# Designing a minibinder against a PAS sensor domain-containing protein

The target is a PAS sensor domain-containing protein from Paenibacillus ehimensis.

Target sequence: MGSRLPHGPFLAHIHDQKTGVVITDPTLPDNPIIYVNQGFTQLTGYLAEEVIGCNCRFLQGLGSDPDAIAGFREQLPLVRPFSVELLNYRKDGTSFWNQVKIVPVPDEQGSLAYYVGIQRDVTESRLTEHALAGRSVIQTFLLAYGNST

Starting binder: MSREEEEELKEKIADFYAYMIALAMSGAKSYVEELEELAKGFPKEILRELEEMLDDAAEELKEIFGGKIPNLEEVREALRKIFEKYLKKEE

This is the structural model for those sequences.
Amino acid sequence: MGSRLPHGPFLAHIHDQKTGVVITDPTLPDNPIIYVNQGFTQLTGYLAEEVIGCNCRFLQGLGSDPDAIAGFREQLPLVRPFSVELLNYRKDGTSFWNQVKIVPVPDEQGSLAYYVGIQRDVTESRLTEHALAGRSVIQTFLLAYGNST
Amino acid sequence: MSREEEEELKEKIADFYAYMIALAMSGAKSYVEELEELAKGFPKEILRELEEMLDDAAEELKEIFGGKIPNLEEVREALRKIFEKYLKKEE
Repeated sequence: MGSRLPHGPFLAHIHDQKTGVVITDPTLPDNPIIYVNQGFTQLTGYLAEEVIGCNCRFLQGLGSDPDAIAGFREQLPLVRPFSVELLNYRKDGTSFWNQVKIVPVPDEQGSLAYYVGIQRDVTESRLTEHALAGRSVIQTFLLAYGNST
Repeated sequence: MSREEEEELKEKIADFYAYMIALAMSGAKSYVEELEELAKGFPKEILRELEEMLDDAAEELKEIFGGKIPNLEEVREALRKIFEKYLKKEE
């Protein structure tokens, strides 16, 4: 009689938040999304039918750091695993810190066929990290949750 | 475990999941190596839960791929070797 977690064994054991999964096809123009899981839709508020065919940049907003976005764009052509943390915006306009792990998927010839993106909401971790570093929680909250104008 | 160490572990678990998906999609041996490198750093409790949930993990991968996992045997073999090496340490 084994006890098993109902869904997402890695995340269910460590914490309750859903993991977003996105798959994109860089062989098509503008590297569009071809698959998202339910974790992505719960995290962002967008339905799969709203995002299939779009580039993930729609999650960015006025408060997103241009240098982080540029770093993300510089990493993709290197065709290597990498992580970034981006300020992203849900469909309802609220923001969250999205830790994105990007992993390239080669075909049989070794050419780039897909990207897999894994998203985690790390907003709470960033609030705790700033508090431990002696930074203002209000300043961190405004970066994560505040209106951009 | 500190909060910083806990968050690092959660990040590595997400990496592990990403590498499993990539291995399932590609069969690429480089992702077997990435999985093993991460597993070296996992507490045995995490490895034990991963082993106990192999069938559930396969069902999660099937959901991503719409039924059939393209390189299931490569994923199974990589995980079996990891558990044999890092969980069943004796003496």

All structures and binding effects described here are computed, not measured.

## Y19R and I64K

What happens when the starting binder takes Y19R in helix 1 and I64K in helix 3?

Predicted binding is greatly reduced, so the starting design remains the current lead. Like the tyrosine, R19 rests against target P81 and V103, but it loses the packing and hydrogen bond with target K101, whose positive charge may repel it. K64 only grazes target Y35, where isoleucine packs, and the binder shifts. Either substitution could be responsible.

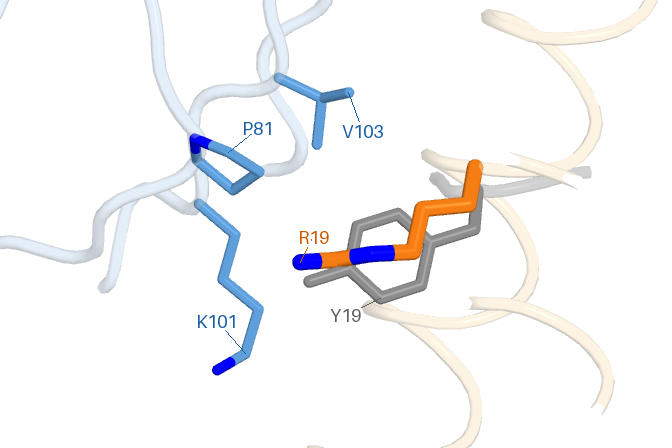
Y19R beside target P81, K101 and V103, with the old side chain gray, the new one orange and target residues blue. Each close-up shows one of several predicted models, with close polar atoms joined by dashes; some don't hold up in repeat predictions, and the text doesn't count them.

## A18G and M20Y

How does helix 1 respond to A18G and M20Y?

The modelled interface improves, and this variant becomes the current lead. A18 packs against target I118, whereas G18 only skims target V103, V116 and I118. Y20 reaches target F10, where methionine has no stable partner. The binder shifts, adding contacts from its Y17, I21 and A22 to target I14, F10 and V103, respectively. The new ring or the room left by glycine may explain the gain.

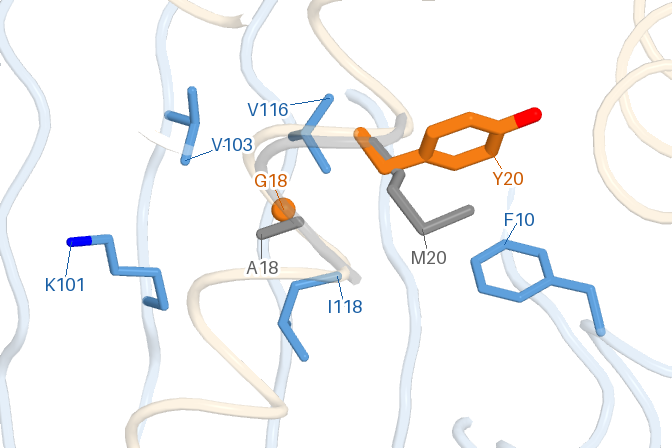
A18G and M20Y with target F10, V103, V116 and I118.

## Y17F and Y31L

What follows from replacing two binder tyrosines, with Y17F in helix 1 and Y31L in helix 2?

The pair is predicted to impair binding severely and is dropped. Y17 lies against target F10, I14, T19 and I118, while Y31 meets target V103 and hydrogen-bonds to the backbone of target P104. Neither replacement holds a lasting contact. Leucine has no hydroxyl for that backbone bond, though its share of the damage is unclear.

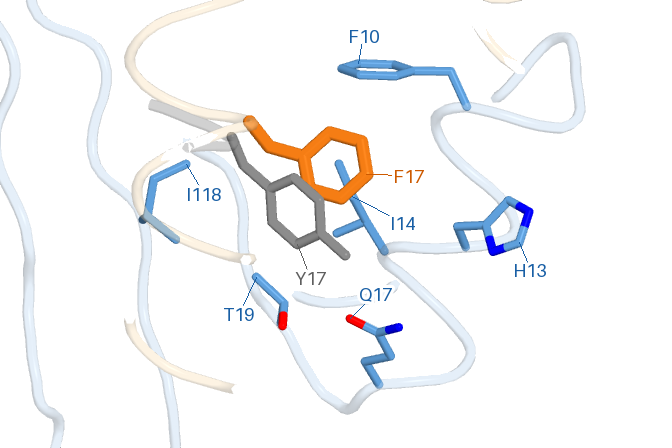
Y17F near target F10, I14, T19 and I118.

## E4R, E11D and A14S

Do the helix 1 substitutions E4R, E11D and A14S make a difference?

Together they are predicted to be helpful, and all are carried forward. E11 simply packs against target Q99, but the shorter D11 hydrogen-bonds to it and forms a salt bridge with target K101. Binder position 14 switches from target R120 to K101, and R4 brushes target E129, where glutamate has no stable contact. Better polar pairing is a plausible cause, but no substitution is tested alone.

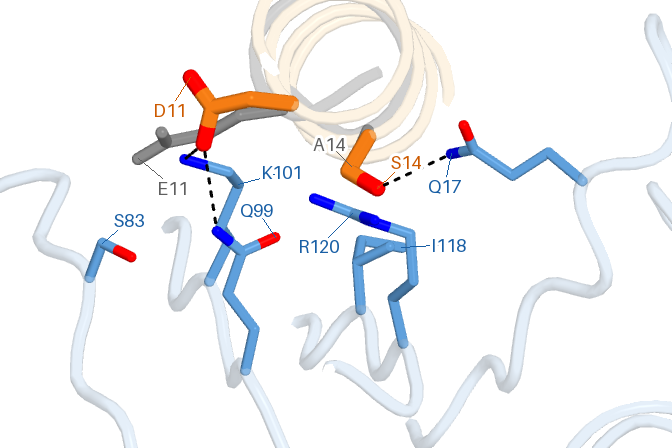
E11D and A14S among target Q99, K101 and R120.

## E7L, I21L and M25Y

How do E7L, I21L and M25Y, spread along helix 1, fare?

The modelled interface deteriorates sharply, and the current lead stands. L7 still touches target S125 but cannot form glutamate's salt bridge with target R120. L21 preserves the packing against target V21 and V116. Y25 keeps target V105 and Y114 but loses I23, and the binder moves. A rigid ring may fit this patch less well than flexible methionine, although the other substitutions could contribute.

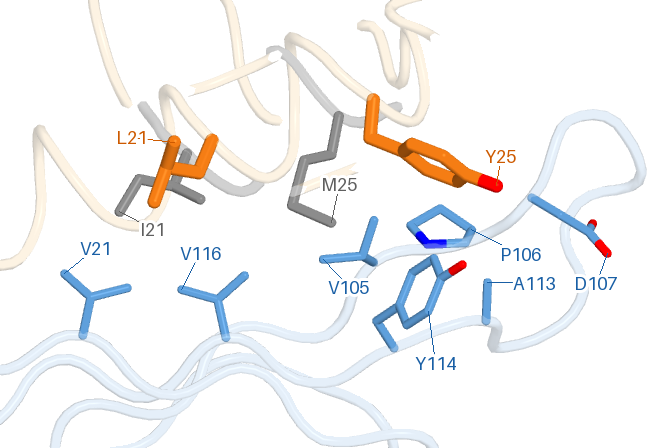
M25Y and I21L with target V21, V105, Y114 and V116.

## E7D

What if the acidic side chain at helix 1 position 7 is shortened by E7D?

Predicted binding is essentially unchanged, and the current lead keeps E7. Aspartate trades the salt bridge with target R120 and the packing against target S125 for a hydrogen bond to S125. The bridge therefore seems dispensable, at least when another polar contact replaces it.

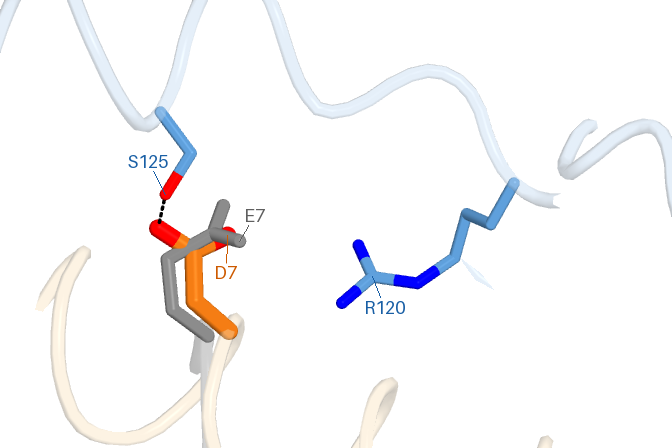
E7D beside target R120 and S125.

## M25F and Y31A

What comes of combining M25F in helix 1 with Y31A in helix 2?

This variant is predicted to be very harmful and is set aside. F25 retains target V105 but loses I23 and Y114, while A31 gives up target V103 and the bond to the P104 backbone. The binder shifts, and its Y17, Y19 and I21 part from target T19, V103 and V21, respectively. Losses have again accompanied changes to M25 and Y31, suggesting that they help seat the binder.

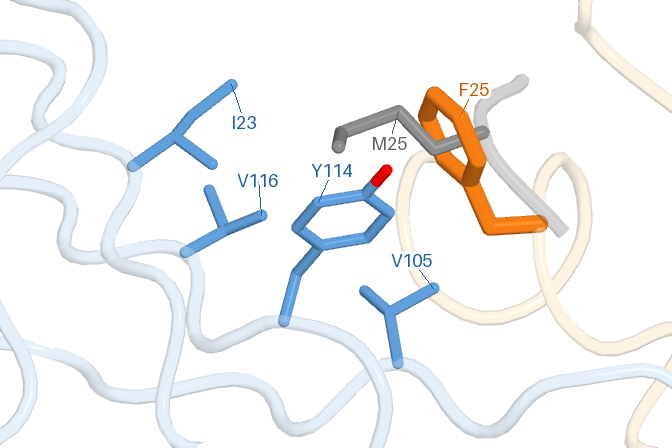
M25F with target I23, V105, Y114 and V116.

## Y17L

How does leucine compare with tyrosine when Y17L is made alone in helix 1?

It is predicted to be harmless but offers no clear gain, so Y17 stays. Leucine keeps target T19 and exchanges target I118 for L11. Binder L9 and I13 gain target H15, and binder A57 gains target L11, while binder M25 loses target V105. These changes may offset one another, and an aromatic ring appears unnecessary here.

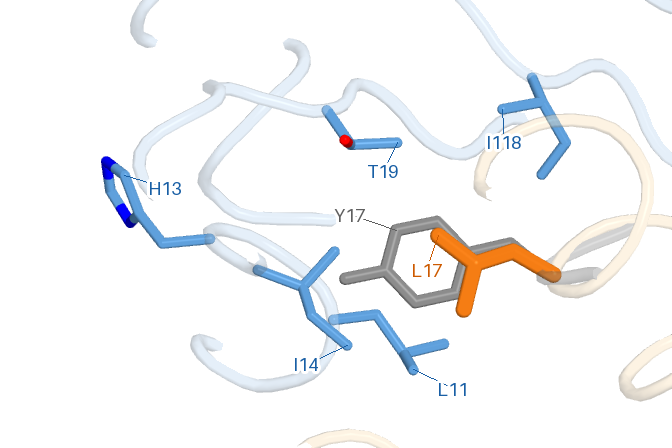
Y17L near target L11, T19 and I118.

## E60I

What does E60I, replacing a charge with a hydrophobic side chain, do in helix 3?

It is predicted to improve binding and joins the current lead. Glutamate has no stable target partner, whereas isoleucine settles against target V21, Y35 and N37, probably covering exposed nonpolar surface. Elsewhere, binder M1 gains target F10 and binder E6 gains target H13 and I14, while binder Y17 loses target I118.

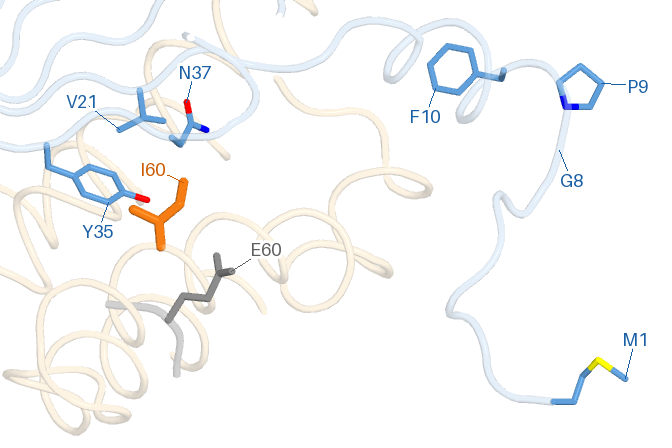
E60I with target V21, Y35 and N37.

## R3F and I60T

Where do R3F in helix 1 and I60T in helix 3 take the design?

Predicted binding is reduced, and neither is kept. F3 extends arginine's contact with target T128 to S125, E129 and L132. The smaller, more polar T60, however, loses target V21 and N37 and scarcely reaches Y35. Hydrogen bonds from binder E6 to target H13 and binder E63 to target Y35 also disappear. The losses may outweigh anything phenylalanine adds.

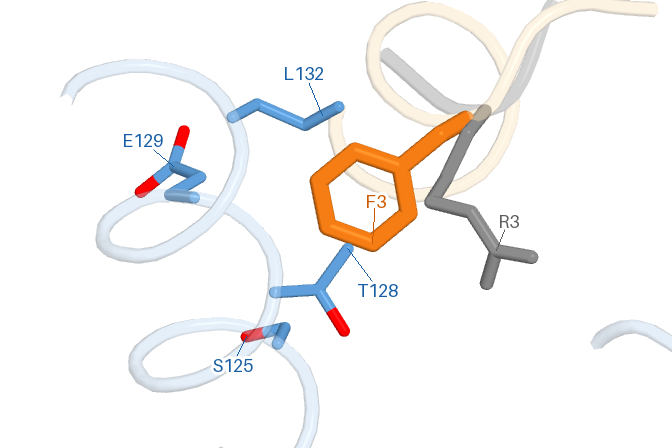
R3F alongside target S125, T128, E129 and L132.

## L9Y, I60D and K68R

What is the effect of L9Y in helix 1, I60D in helix 3 and K68R in a loop?

The modelled interface deteriorates, leaving the current lead in place. Y9 loses leucine's packing against target F10 and I14. D60 hydrogen-bonds to target N37 but abandons isoleucine's packing, and binder position 68 has no lasting contact either way. Lost hydrophobic contact is a likely cause, despite binder E49 gaining target G8 and F10.

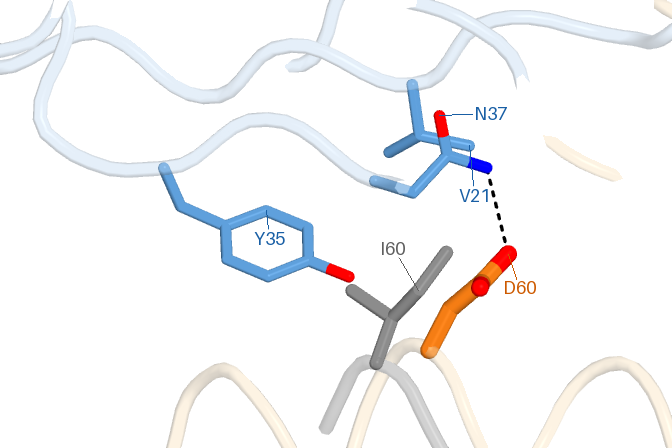
I60D beside target V21, Y35 and N37.

## I13F, I60D and I64N

And if I60D comes with I13F in helix 1 and I64N in helix 3?

The combination is predicted to impair binding and is not adopted. I13 only grazes target I14, while F13 lies against target F10, L11, I14 and H15. D60 swaps isoleucine's packing for a hydrogen bond to target Y35, N64 still touches that ring, and the binder shifts. Every variant that replaces I60 with a polar residue fares worse, consistent with a hydrophobic preference there.

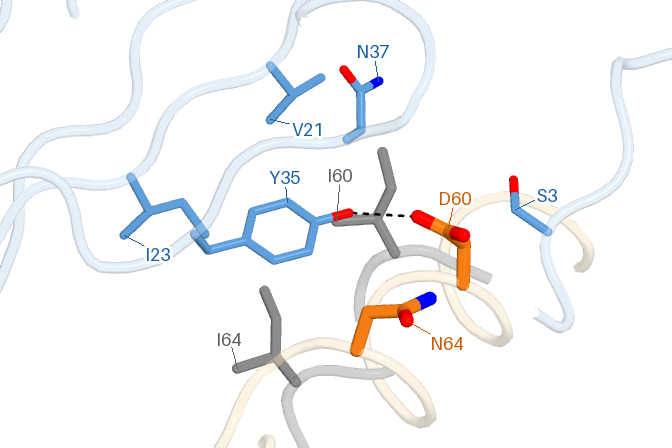
I60D and I64N with target V21, I23, Y35 and N37.

## I64N

What does I64N in helix 3 do by itself?

Predicted binding is greatly reduced, so I64 stays. Both side chains pack against target Y35, so that contact alone does not explain the result. Binder I60 loses target V21, and binder E6 and L9 lose target I14, although binder K10 and F65 gain target Q17 and I23, respectively. A polar amide may suit this patch poorly, but why the preceding variant suffers less is unclear.

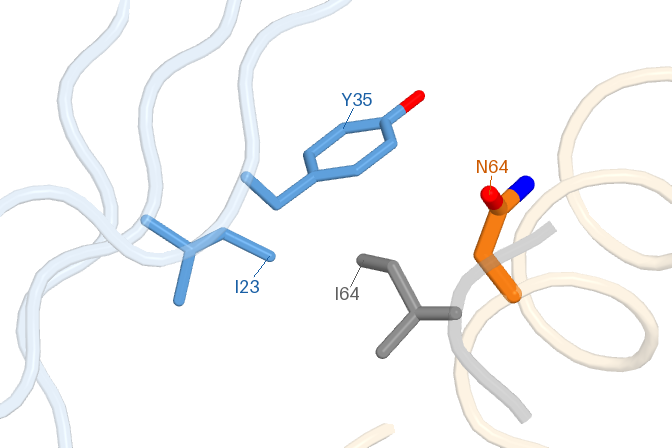
I64N near target I23 and Y35.

## K10A and A28N

How does the binder fare with K10A in helix 1 and A28N in the following loop?

The pair is predicted to be very harmful and is discarded. K10 lies against target I14 and R120, which alanine hardly reaches. Binder position 28 stays at the fringe, brushing target P106 and now D107, and binder I60 loses target V21 and N37. Lysine's long hydrocarbon stem may supply useful packing, though its effect is not isolated.

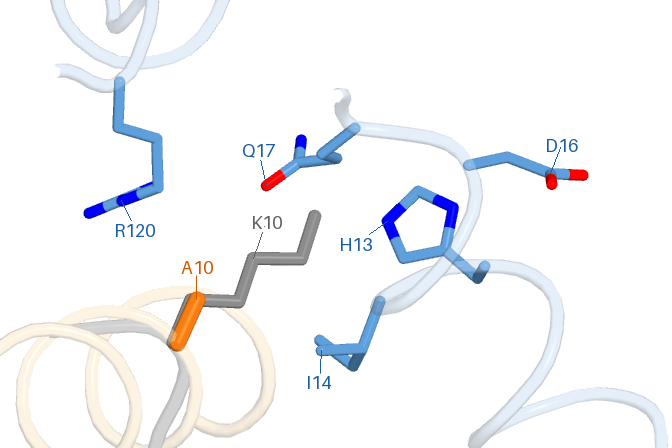
K10A with target H13, I14 and R120.

## K10R, A28L and E49S

What about K10R and A28L at those same sites, plus E49S in helix 3?

The modelled interface deteriorates, and the current lead is retained. R10 hydrogen-bonds to target H13 but leaves I14 and brings its positive charge close to target R120, possibly causing repulsion. L28, like alanine, only skims target P106. S49 loosens glutamate's packing against target L11, and binder E6 and L9 lose target I14, so several causes are possible.

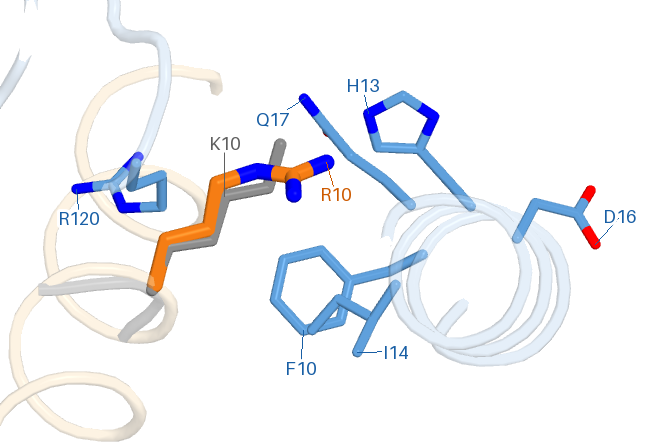
K10R among target H13, I14 and R120.

## F65L

Does F65L, in the loop after helix 3, matter?

It is predicted to impair binding, so F65 stays. Neither residue contacts the target steadily, leaving no direct explanation. Binder M1 loses target F10 and binder E6 and L9 lose target I14, while binder A28 and E49 gain target P106 and F10, respectively. The ring might support the binder's own shape.

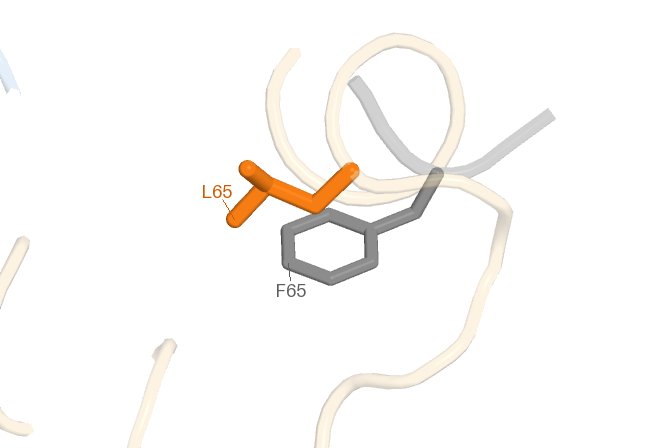
F65L, with no target residue close enough to be drawn.

## What the target wants from a binder

The best design overall is the E60I variant, which also carries E4R, E11D, A14S, A18G and M20Y. Its predicted binding is much better than the starting design's, and its interface is modelled with confidence.

Final binder: MSRREEEELKDKISDFYGYYIALAMSGAKSYVEELEELAKGFPKEILRELEEMLDDAAEILKEIFGGKIPNLEEVREALRKIFEKYLKKEE

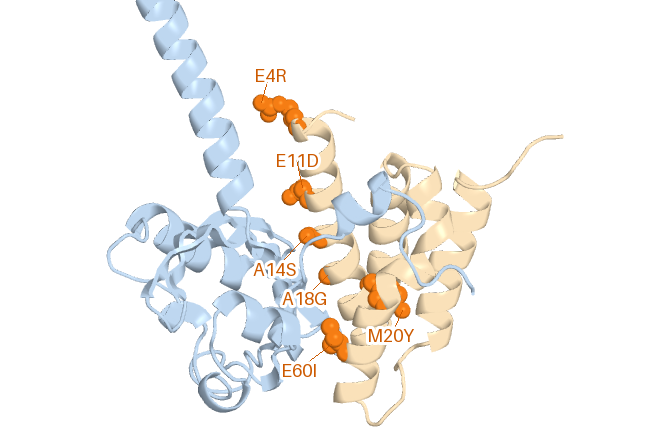
The final complex, with the target pale blue, the binder pale orange and side chains that differ from the start as orange spheres.

The predictions favor branched hydrophobic side chains at binder positions 60 and 64, with I60 against target V21, Y35 and N37 and I64 against Y35. Single substitutions support both. Evidence from combined substitutions favors flexible M25 against target I23, V105 and Y114, Y31 bonding to the target P104 backbone, and Y19 against target P81 and V103.

Along helix 1, they also favor L9 and K10 against target I14, and short polar residues, D11 and S14, facing target K101. G18 and Y20 are favored as a pair, although Y20 has no steady target contact in the final model. Binder position 7 accepts either acidic residue, and position 17 accepts tyrosine or leucine.

The models argue against polar residues at binder positions 60 and 64, and against shrinking F65 to leucine. More tentatively, they disfavor aromatic rings at position 25, removing tyrosine at 31, and placing arginine near target K101 or R120. New contacts alone do not ensure better predicted binding when established packing is lost.